# Side-chain replacements in an antibody Fv against ParE

The target was plasmid stabilization protein ParE from Capnocytophaga.

Target sequence: MEEYEVILSSLANKEWLKVIDWYNDKREGLGFEVFDEIDEYLKRLKTLPYINRIVEGEIRLSTTPRFHFGIFYTVKTNTVFVIGIHNLREDYQDILRRI

Starting Fv, numbered sequentially along each chain: VH: QVQLVESGGNVVQPGRSLRLSCTASGFFFSDYDMHWVRQAPDKGLEWVAIIEDVDDETFYADSVKGRFTISRDNSKDTLYLQMNSLRAEDTAVYYCAKLPPIGVQDYNRDVWGQGTTVTVSS VL: DIQMTQSPSTLSASVGDRVTITCRASQSIFKLLAWYQQKPGKAPKLLIYKASDLQSGVPSRFSGSGSGTEFTLTISGLQPDDFATYYCQQNYGGSTFGQGTKVEIK

Co-folded model of the target and the binder:
């Protein structure tokens, strides 16, 4: 099975770090659990880039089951480009316009 | 063929300025954060500056903040480091590099240039 | 800046030995740590990213572990090609390298 590179935009990286820091402020150690869940779902995209449906244009959405975060990404030649990581309980329309 | 080539290293007196350049080839330059890393003679690696892929947001090591400016020209696939108010402790080999960005979870091969030597002496 | 402290500074070992290098962060960096190898006169080479993920083409005798503030690089069955200096680098807040650990032949 072909492996894709998974690259996060600088904005997606910052969102991920904010999420991790926020949860770790809620309870020490919780940020590590969020880190691991998002990491697991990012790794799945290396071999299964098309497993998630398109939600807008070319943007696909992976949803994490415990913390309910969305990984918003597009697929290019051999590359998964992550454009956002966001709490799906909040409005994420701005991410869909980041193309 | 993926490549980074630095240039502009020189011998200069303290207080002078230099501009380093780094030309990239073989990858989509604008998609990646780019770094300057330096290494003084017989010393360890010291990170100098990063310019991010999206907004060209920049970050600097405390030792160079206010004196050095990282920039890039994506139309020329070229990274720059403007070094002002040079000091003896800035003497080092300066590497241009494509390295894991802050927070990245999967990363393709790191790319380093050959380095360009800056010597600041009186 | 987040400070990274490596130990030991120098390590003498024989071919075939198992060596362990540690890196300690001044604050939690989760798993956002990379390990590099550098030989004299050469640019560094990435070995491990995200604390434990082996870069493509790096021999499986290299392994990394740790999270939070303490991390280790282990070389199982040291080879002649492994005599080099090793650096950790945090990727969590800014970027900082450890001071390096030189692995020398005994």
């Amino acid at each position: 099975m072909e492996e894709y590179e998974v690259i996060l935009s600088s904005l997606a990286n910052k969102e991920w770090l904010k999420v991790i820091d926020w949860y770790n402020d809620k309870r020490e150690g919780l940020g590590f659990e969020v880190f691991d869940e998002i990491d697991e779902y990012l790794k799945r995209l290396k071999t299964l880039p098309y497993i998630n449906r398109i939600v807008e244009g070319e943007i696909r959405l992976s949803t994490t089951p415990r913390f309910h975060f969305g990984i918003f990404y597009t697929v290019k030649t051999n590359t998964v480009f992550v454009i956002g990581i966001h709490n799906l309980r909040e409005d994420y329309q701005d991410i869909l316009r980041r193309i | 063929q993926v490549q980074l080539v630095e240039s502009g290293g020189n011998v200069v007196q303290p207080g002078r300025s230099l501009r380093l350049s780094c030309t990239a080839s073989g990858f989509f330059f604008s998609d990646y954060d780019m770094h300057w890393v330096r290494q003084a003679p017989d010393k360890g690696l010291e990170w100098v500056a990063i310019i991010e892929d999206v907004d060209d947001e920049t970050f600097y090591a405390d030792s160079v903040k206010g004196r050095f400016t990282i920039s890039r020209d994506n139309s020329k696939d070229t990274l720059y480091l403007q070094m002002n108010s040079l000091r003896a402790e800035d003497t080092a080999v300066y590497y241009c590099a494509k390295l894991p960005p802050i927070g990245v979870q999967d990363y393709n091969r790191d790319v380093w240039g050959q380095g360009t030597t800056v010597t600041v002496s009186s | 800046d987040i400070q990274m402290t490596q130990s030991p500074s120098t390590l003498s070992a024989s071919v075939g030995d198992r060596v362990t290098i540690t890196c300690r962060a001044s604050q939690s960096i989760f798993k956002l740590l990379a390990w590099y190898q550098q030989k004299p006169g050469k640019a560094p080479k990435l070995l491990i990213y995200k604390a434990s993920d082996l870069q493509s083409g790096v021999p499986s005798r290299f392994s990394g572990s740790g999270s939070g503030t303490e991390f280790t690089l282990t070389i199982s069955g040291l080879q002649p090609d492994d005599f080099a200096t090793y650096y950790c680098q945090q990727n969590y807040g800014g970027s900082t390298f450890g001071q390096g650990t030189k692995v020398e032949i005994k």

All structures and effects on binding described here were predicted by computer, not measured in a laboratory.

## Mutant 1: VH E52L

VH E52, in CDR-H2, formed a salt bridge with target K14. With E52L, the binder likely ranked alongside the parent sequence, which was retained. The leucine packed against K14, and VL L32 gained contact with target L17, so nonpolar packing may have offset the lost charge pair.

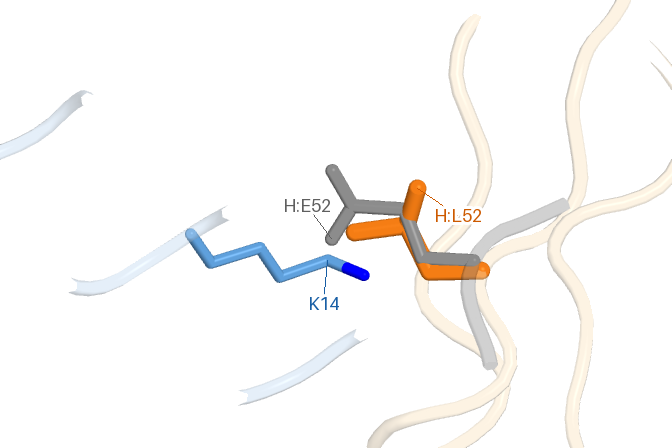
VH E52L beside target K14, with the parent laid onto the new pose, the old side chain gray, the new one orange and the target blue. The close-ups each come from a single predicted structure, whose polar contacts are dashed; the text follows the consensus of the predictions, so the two can differ.

## Mutant 2: VH D53Q

VH D53 hydrogen-bonded to target S10. The predicted grip of the D53Q mutant neither tightened nor loosened, and the replacement was dropped. Glutamine only grazed target S9 and S10. Contacts elsewhere were both gained and lost, perhaps balancing out.

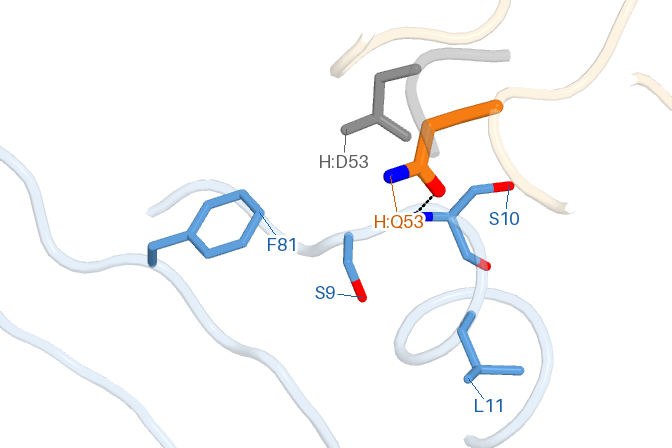
VH D53Q with target S9, S10, L11 and F81.

## Mutant 3: VL F30L

VL F30, in CDR-L1, lay against target I20, F32 and F35. Predicted binding went down with F30L, so phenylalanine stayed. Leucine still reached I20 and F32 but missed F35, although contacts alone could not establish that as the cause.

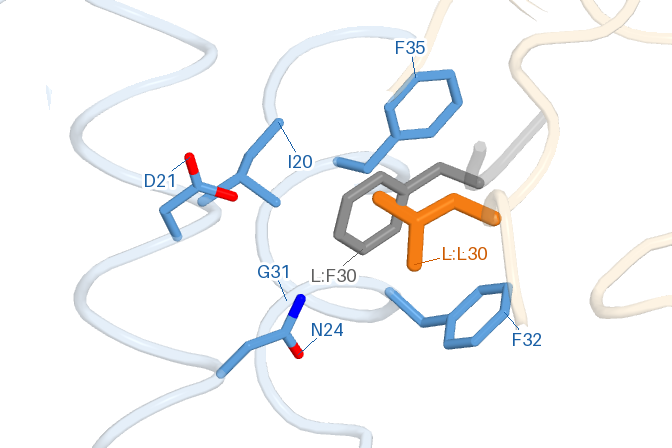
VL F30L among target I20, F32 and F35.

## Mutant 4: VL F30P

VL F30P put proline in place of the same ring on that hydrophobic patch. This mutant likely ranked level with the parent sequence and was not kept. Proline also missed target F35, so that loss alone could not explain the leucine result. New packing of VH I102 on target N13 and W16 may have compensated, even as VL K31 lost its contacts with target F35 and D36.

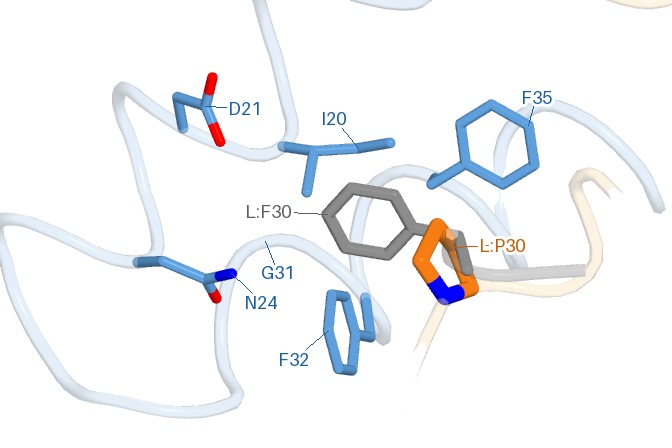
VL F30P among target I20, F32 and F35.

## Mutant 5: VH Q105S

VH Q105, in CDR-H3, rested on target W16. The modelled grip of the Q105S mutant was about unchanged, and the parent sequence stood. Serine made no lasting contact, suggesting that the glutamine had contributed little in this pose.

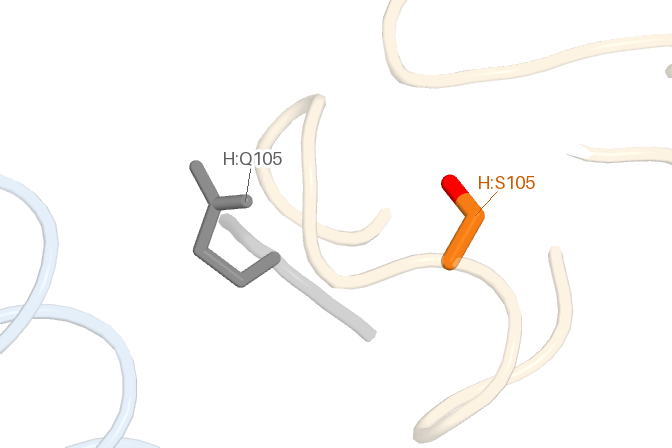
VH Q105S, with the parent laid onto the new pose and no target residue near enough to draw.

## Mutant 6: VH P101F

VH P101, in CDR-H3, only brushed target N13. With P101F, predicted binding went up, and the mutant became the parent sequence. The phenylalanine packed against L17 on a target helix. Covering this nonpolar side chain probably outweighed the loss of a backbone hydrogen bond between VH I102 and target N13.

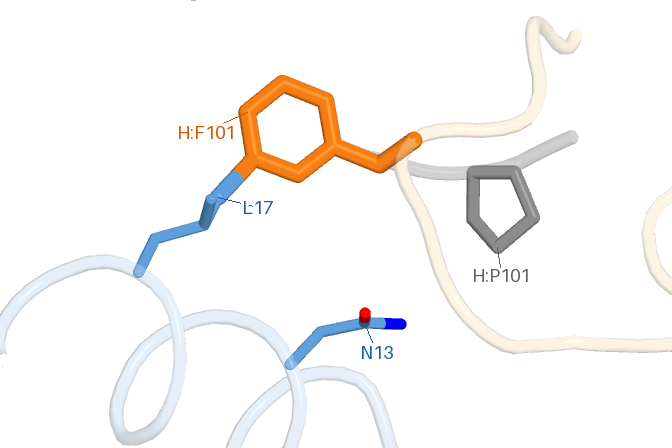
VH P101F beside target N13 and L17.

## Mutant 7: VH D31P, D33E and I102Y

In CDR-H1, VH D31 grazed target S10 and VH D33 formed a salt bridge with target K14; VH I102 lay against target W16, L17 and F35. With D31P, D33E and I102Y, the binder likely ranked below the parent sequence and was discarded.

The pose shifted. Proline made no stable contact, glutamate merely skimmed S10, and tyrosine met target N13 and L17. The lost salt bridge or reduced hydrophobic packing could have mattered, but the three effects could not be separated.

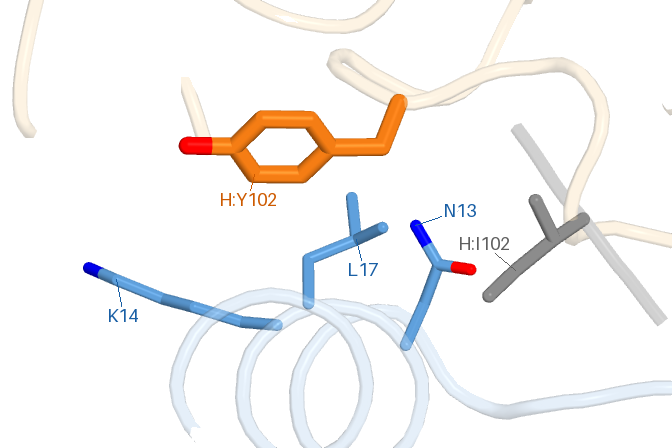
VH I102Y with target N13, K14 and L17, the parent laid onto the new pose.

## Mutant 8: VH D33Y

VH D33Y exchanged the aspartate paired with target K14 for an aromatic residue. The mutant's predicted grip loosened, and aspartate was retained. Tyrosine packed against K14 but could not balance its charge, which suggested that packing was a poor substitute for a salt bridge here.

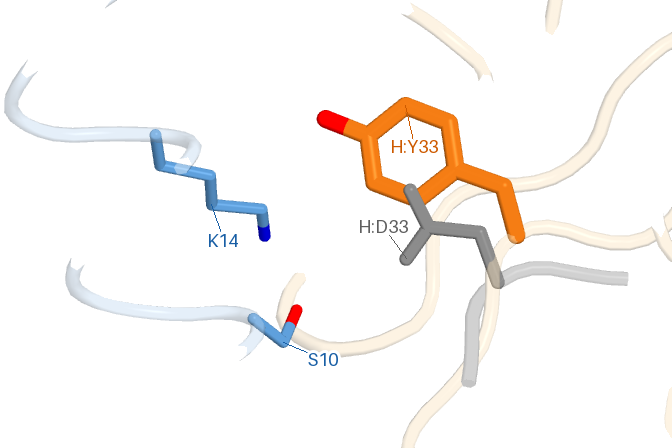
VH D33Y beside target S10 and K14.

## Mutant 9: VH Q105S and VL G93K

VH Q105 now hydrogen-bonded to target K46, while VL G93, in CDR-L3, had no persistent partner. With Q105S and G93K, computed binding went up, and both were carried forward.

Serine packed against target I7, and lysine formed a salt bridge with target D21. The earlier neutral result for Q105S hinted that the new charge pair helped, but that result came from a different parent, and G93K was never tried alone.

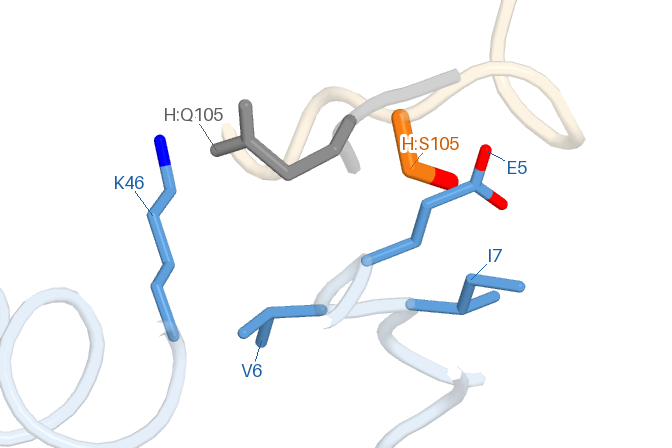
VH Q105S with target E5, V6, I7 and K46.

## Mutant 10: VH I102L

VH I102 still touched target W16, L17 and F35. With I102L, the binder likely ranked alongside the parent sequence, which stayed in place. Leucine kept only L17 of the three but gained a backbone hydrogen bond to target N13, apparently an even trade.

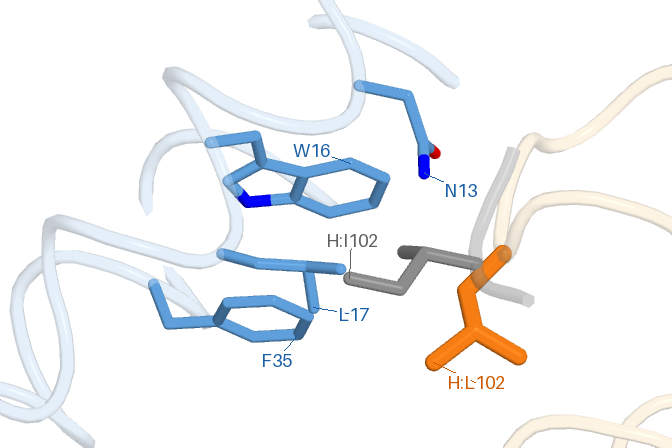
VH I102L among target N13, W16, L17 and F35.

## Mutant 11: VH D53S and VL F30Y

VH D53 hydrogen-bonded to target S10 and paired with target K14; VL F30 contacted target F32, F35 and D36. With D53S and F30Y, the modelled grip loosened, and neither was kept.

Serine preserved the S10 bond, and tyrosine added a hydrogen bond to D36. Target K14 switched its salt bridges from VH D33 and D53 to VH E52 and E57. That arrangement may have been less favorable, though neither replacement could be blamed individually.

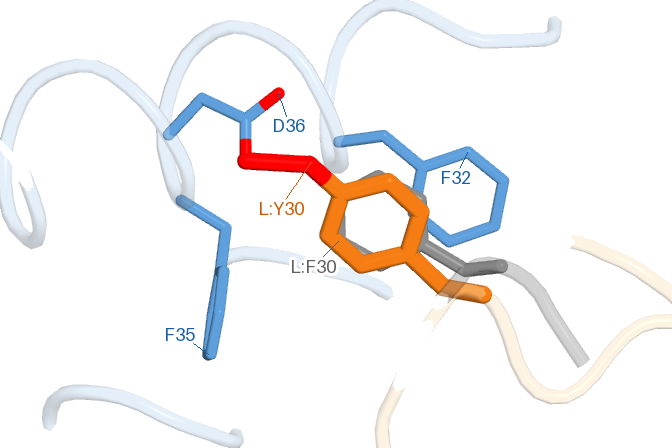
VL F30Y beside target F32, F35 and D36.

## Mutant 12: VH I102L, G103S and Y107L

In CDR-H3, VH I102 touched target W16, L17 and F35, VH G103 made a backbone hydrogen bond to target N13, and VH Y107 rested on target I7. Predicted binding went up with I102L, G103S and Y107L, giving a new parent sequence.

VH L102 kept all three partners and added N13. VH S103 hydrogen-bonded to the backbone of target V6 and packed against target L8. VH L107 covered target E5 and I7, while VH D106 gained a backbone hydrogen bond to E5. Together, the replacements seemed to seat the loop better along the target's N-terminal strand.

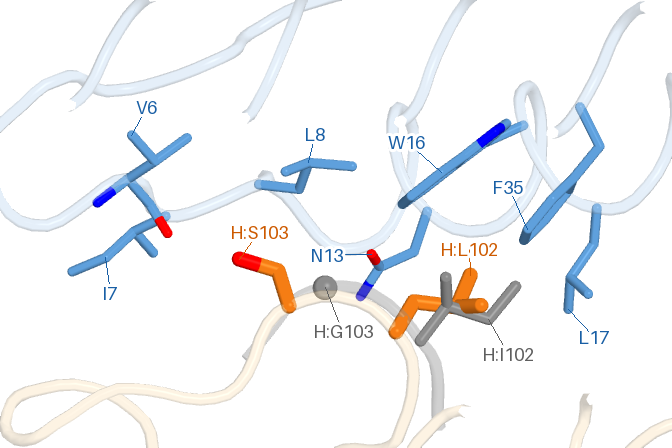
VH I102L and G103S with target V6, I7, L8, N13, W16, L17 and F35.

## Mutant 13: VL L32T, K50L and D53L

VL L32, in CDR-L1, touched target F35. In CDR-L2, VL K50 lay against target W16 and F35 and paired with target D39, while VL D53, also near D39, paired with target K43. With L32T, K50L and D53L, the binder likely ranked far below the parent sequence and was set aside.

No reliable pose emerged, so new contacts could not be assigned. Removing two complementary charges was a plausible cause, but the polar threonine could also have contributed.

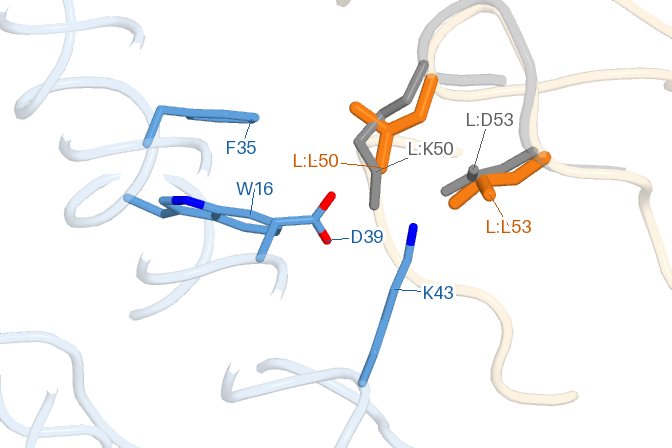
VL K50L and D53L with target W16, F35, D39 and K43, the mutant laid onto the parent's pose.

## Mutant 14: VH L102F

VH L102 sat among target N13, W16, L17 and F35. The predicted grip of the L102F mutant loosened, so leucine remained. Phenylalanine reached the same four residues, but VH S103 lost its hold on target V6 and L8, and VH V54 left target K14. The larger ring may have nudged the loop off the strand.

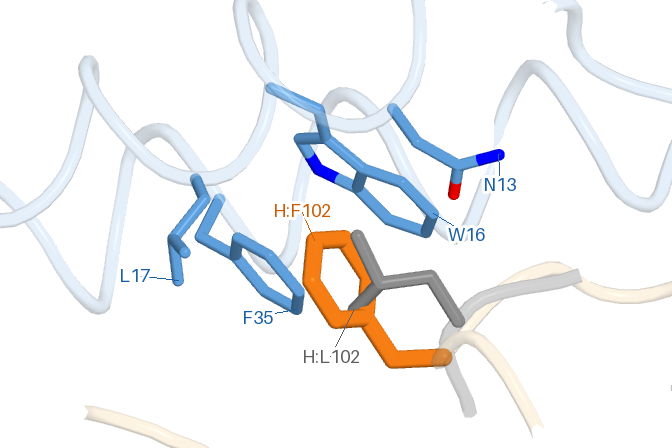
VH L102F among target N13, W16, L17 and F35.

## Mutant 15: VH L107V, VL S28Y and VL L32A

VH L107 covered target E5 and I7, VL S28 skimmed target F32, and VL L32 contacted target F35. With L107V, S28Y and L32A, computed binding went down sharply, and the parent sequence was retained.

Valine scarcely reached E5, tyrosine only brushed target N24 and F32, and alanine had no consistent contact. VH S105 and D106 also lost hydrogen bonds to E5. Shortening two packing side chains probably weakened both sites, though each replacement's share was unknown.

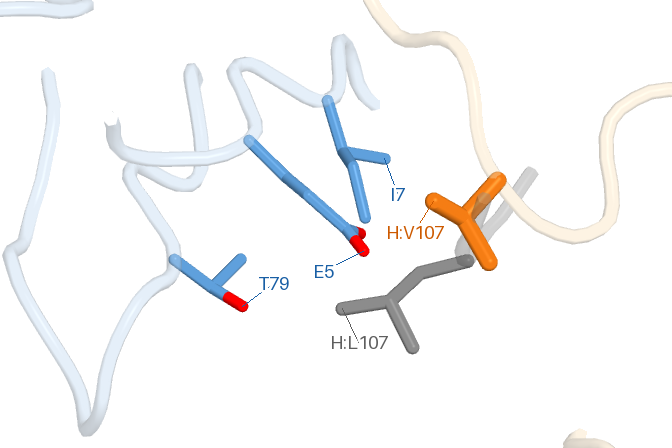
VH L107V beside target E5, I7 and T79.

## Mutant 16: VL L32V

VL L32V shortened the leucine that lay against target F35. This mutant likely ranked above the parent sequence and took its place. Valine packed against target L17 instead, while VL F30 gained target G31 and VH S103 gained target I7. Other contacts disappeared, including that between VH L102 and F35, so a better overall fit was only a tentative explanation.

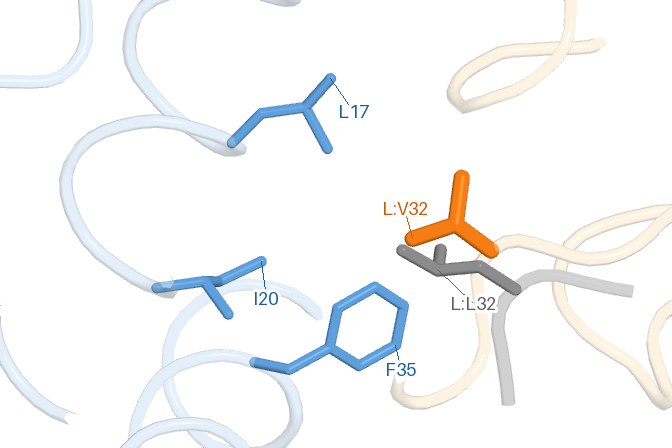
VL L32V with target L17, I20 and F35.

## The resulting Fv and the target's preferences

Mutant 16 was the best design overall and was predicted to bind far better than the starting Fv, with a confidently modelled interface. It carried VH P101F, I102L, G103S, Q105S and Y107L, together with VL L32V and G93K.

Final sequence: VH: QVQLVESGGNVVQPGRSLRLSCTASGFFFSDYDMHWVRQAPDKGLEWVAIIEDVDDETFYADSVKGRFTISRDNSKDTLYLQMNSLRAEDTAVYYCAKLPFLSVSDLNRDVWGQGTTVTVSS VL: DIQMTQSPSTLSASVGDRVTITCRASQSIFKVLAWYQQKPGKAPKLLIYKASDLQSGVPSRFSGSGSGTEFTLTISGLQPDDFATYYCQQNYKGSTFGQGTKVEIK

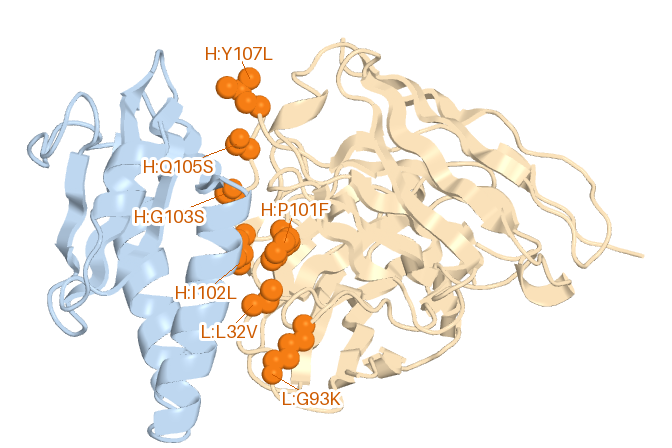
The final complex, with the target pale blue, the binder pale orange and side chains that differ from the start as orange spheres.

On the target's helices, the predictions favored hydrophobic side chains of suitable size. VH F101, VH L102 and VL V32 converged on target L17, while VL F30 covered target I20 and F32. Along the strand from target E5 to L8, they favored small hydrogen-bonding serines at VH 103 and 105 with leucine at VH 107, although these showed a benefit only in combinations.

Around this core, the favored design offered complementary charges. VL K31, K50 and K93 paired with target D36, D39 and D21, respectively, and VL D53 paired with target K43. Aspartates at VH 33 and 53, earlier partners of target K14, ended up hydrogen-bonded to target S10.

The predictions argued against aromatic residues at VH 33 or 102 and leucine at VL 30. They most strongly disfavored the combinations that removed both CDR-L2 charges or shortened VH 107 and VL 32 together.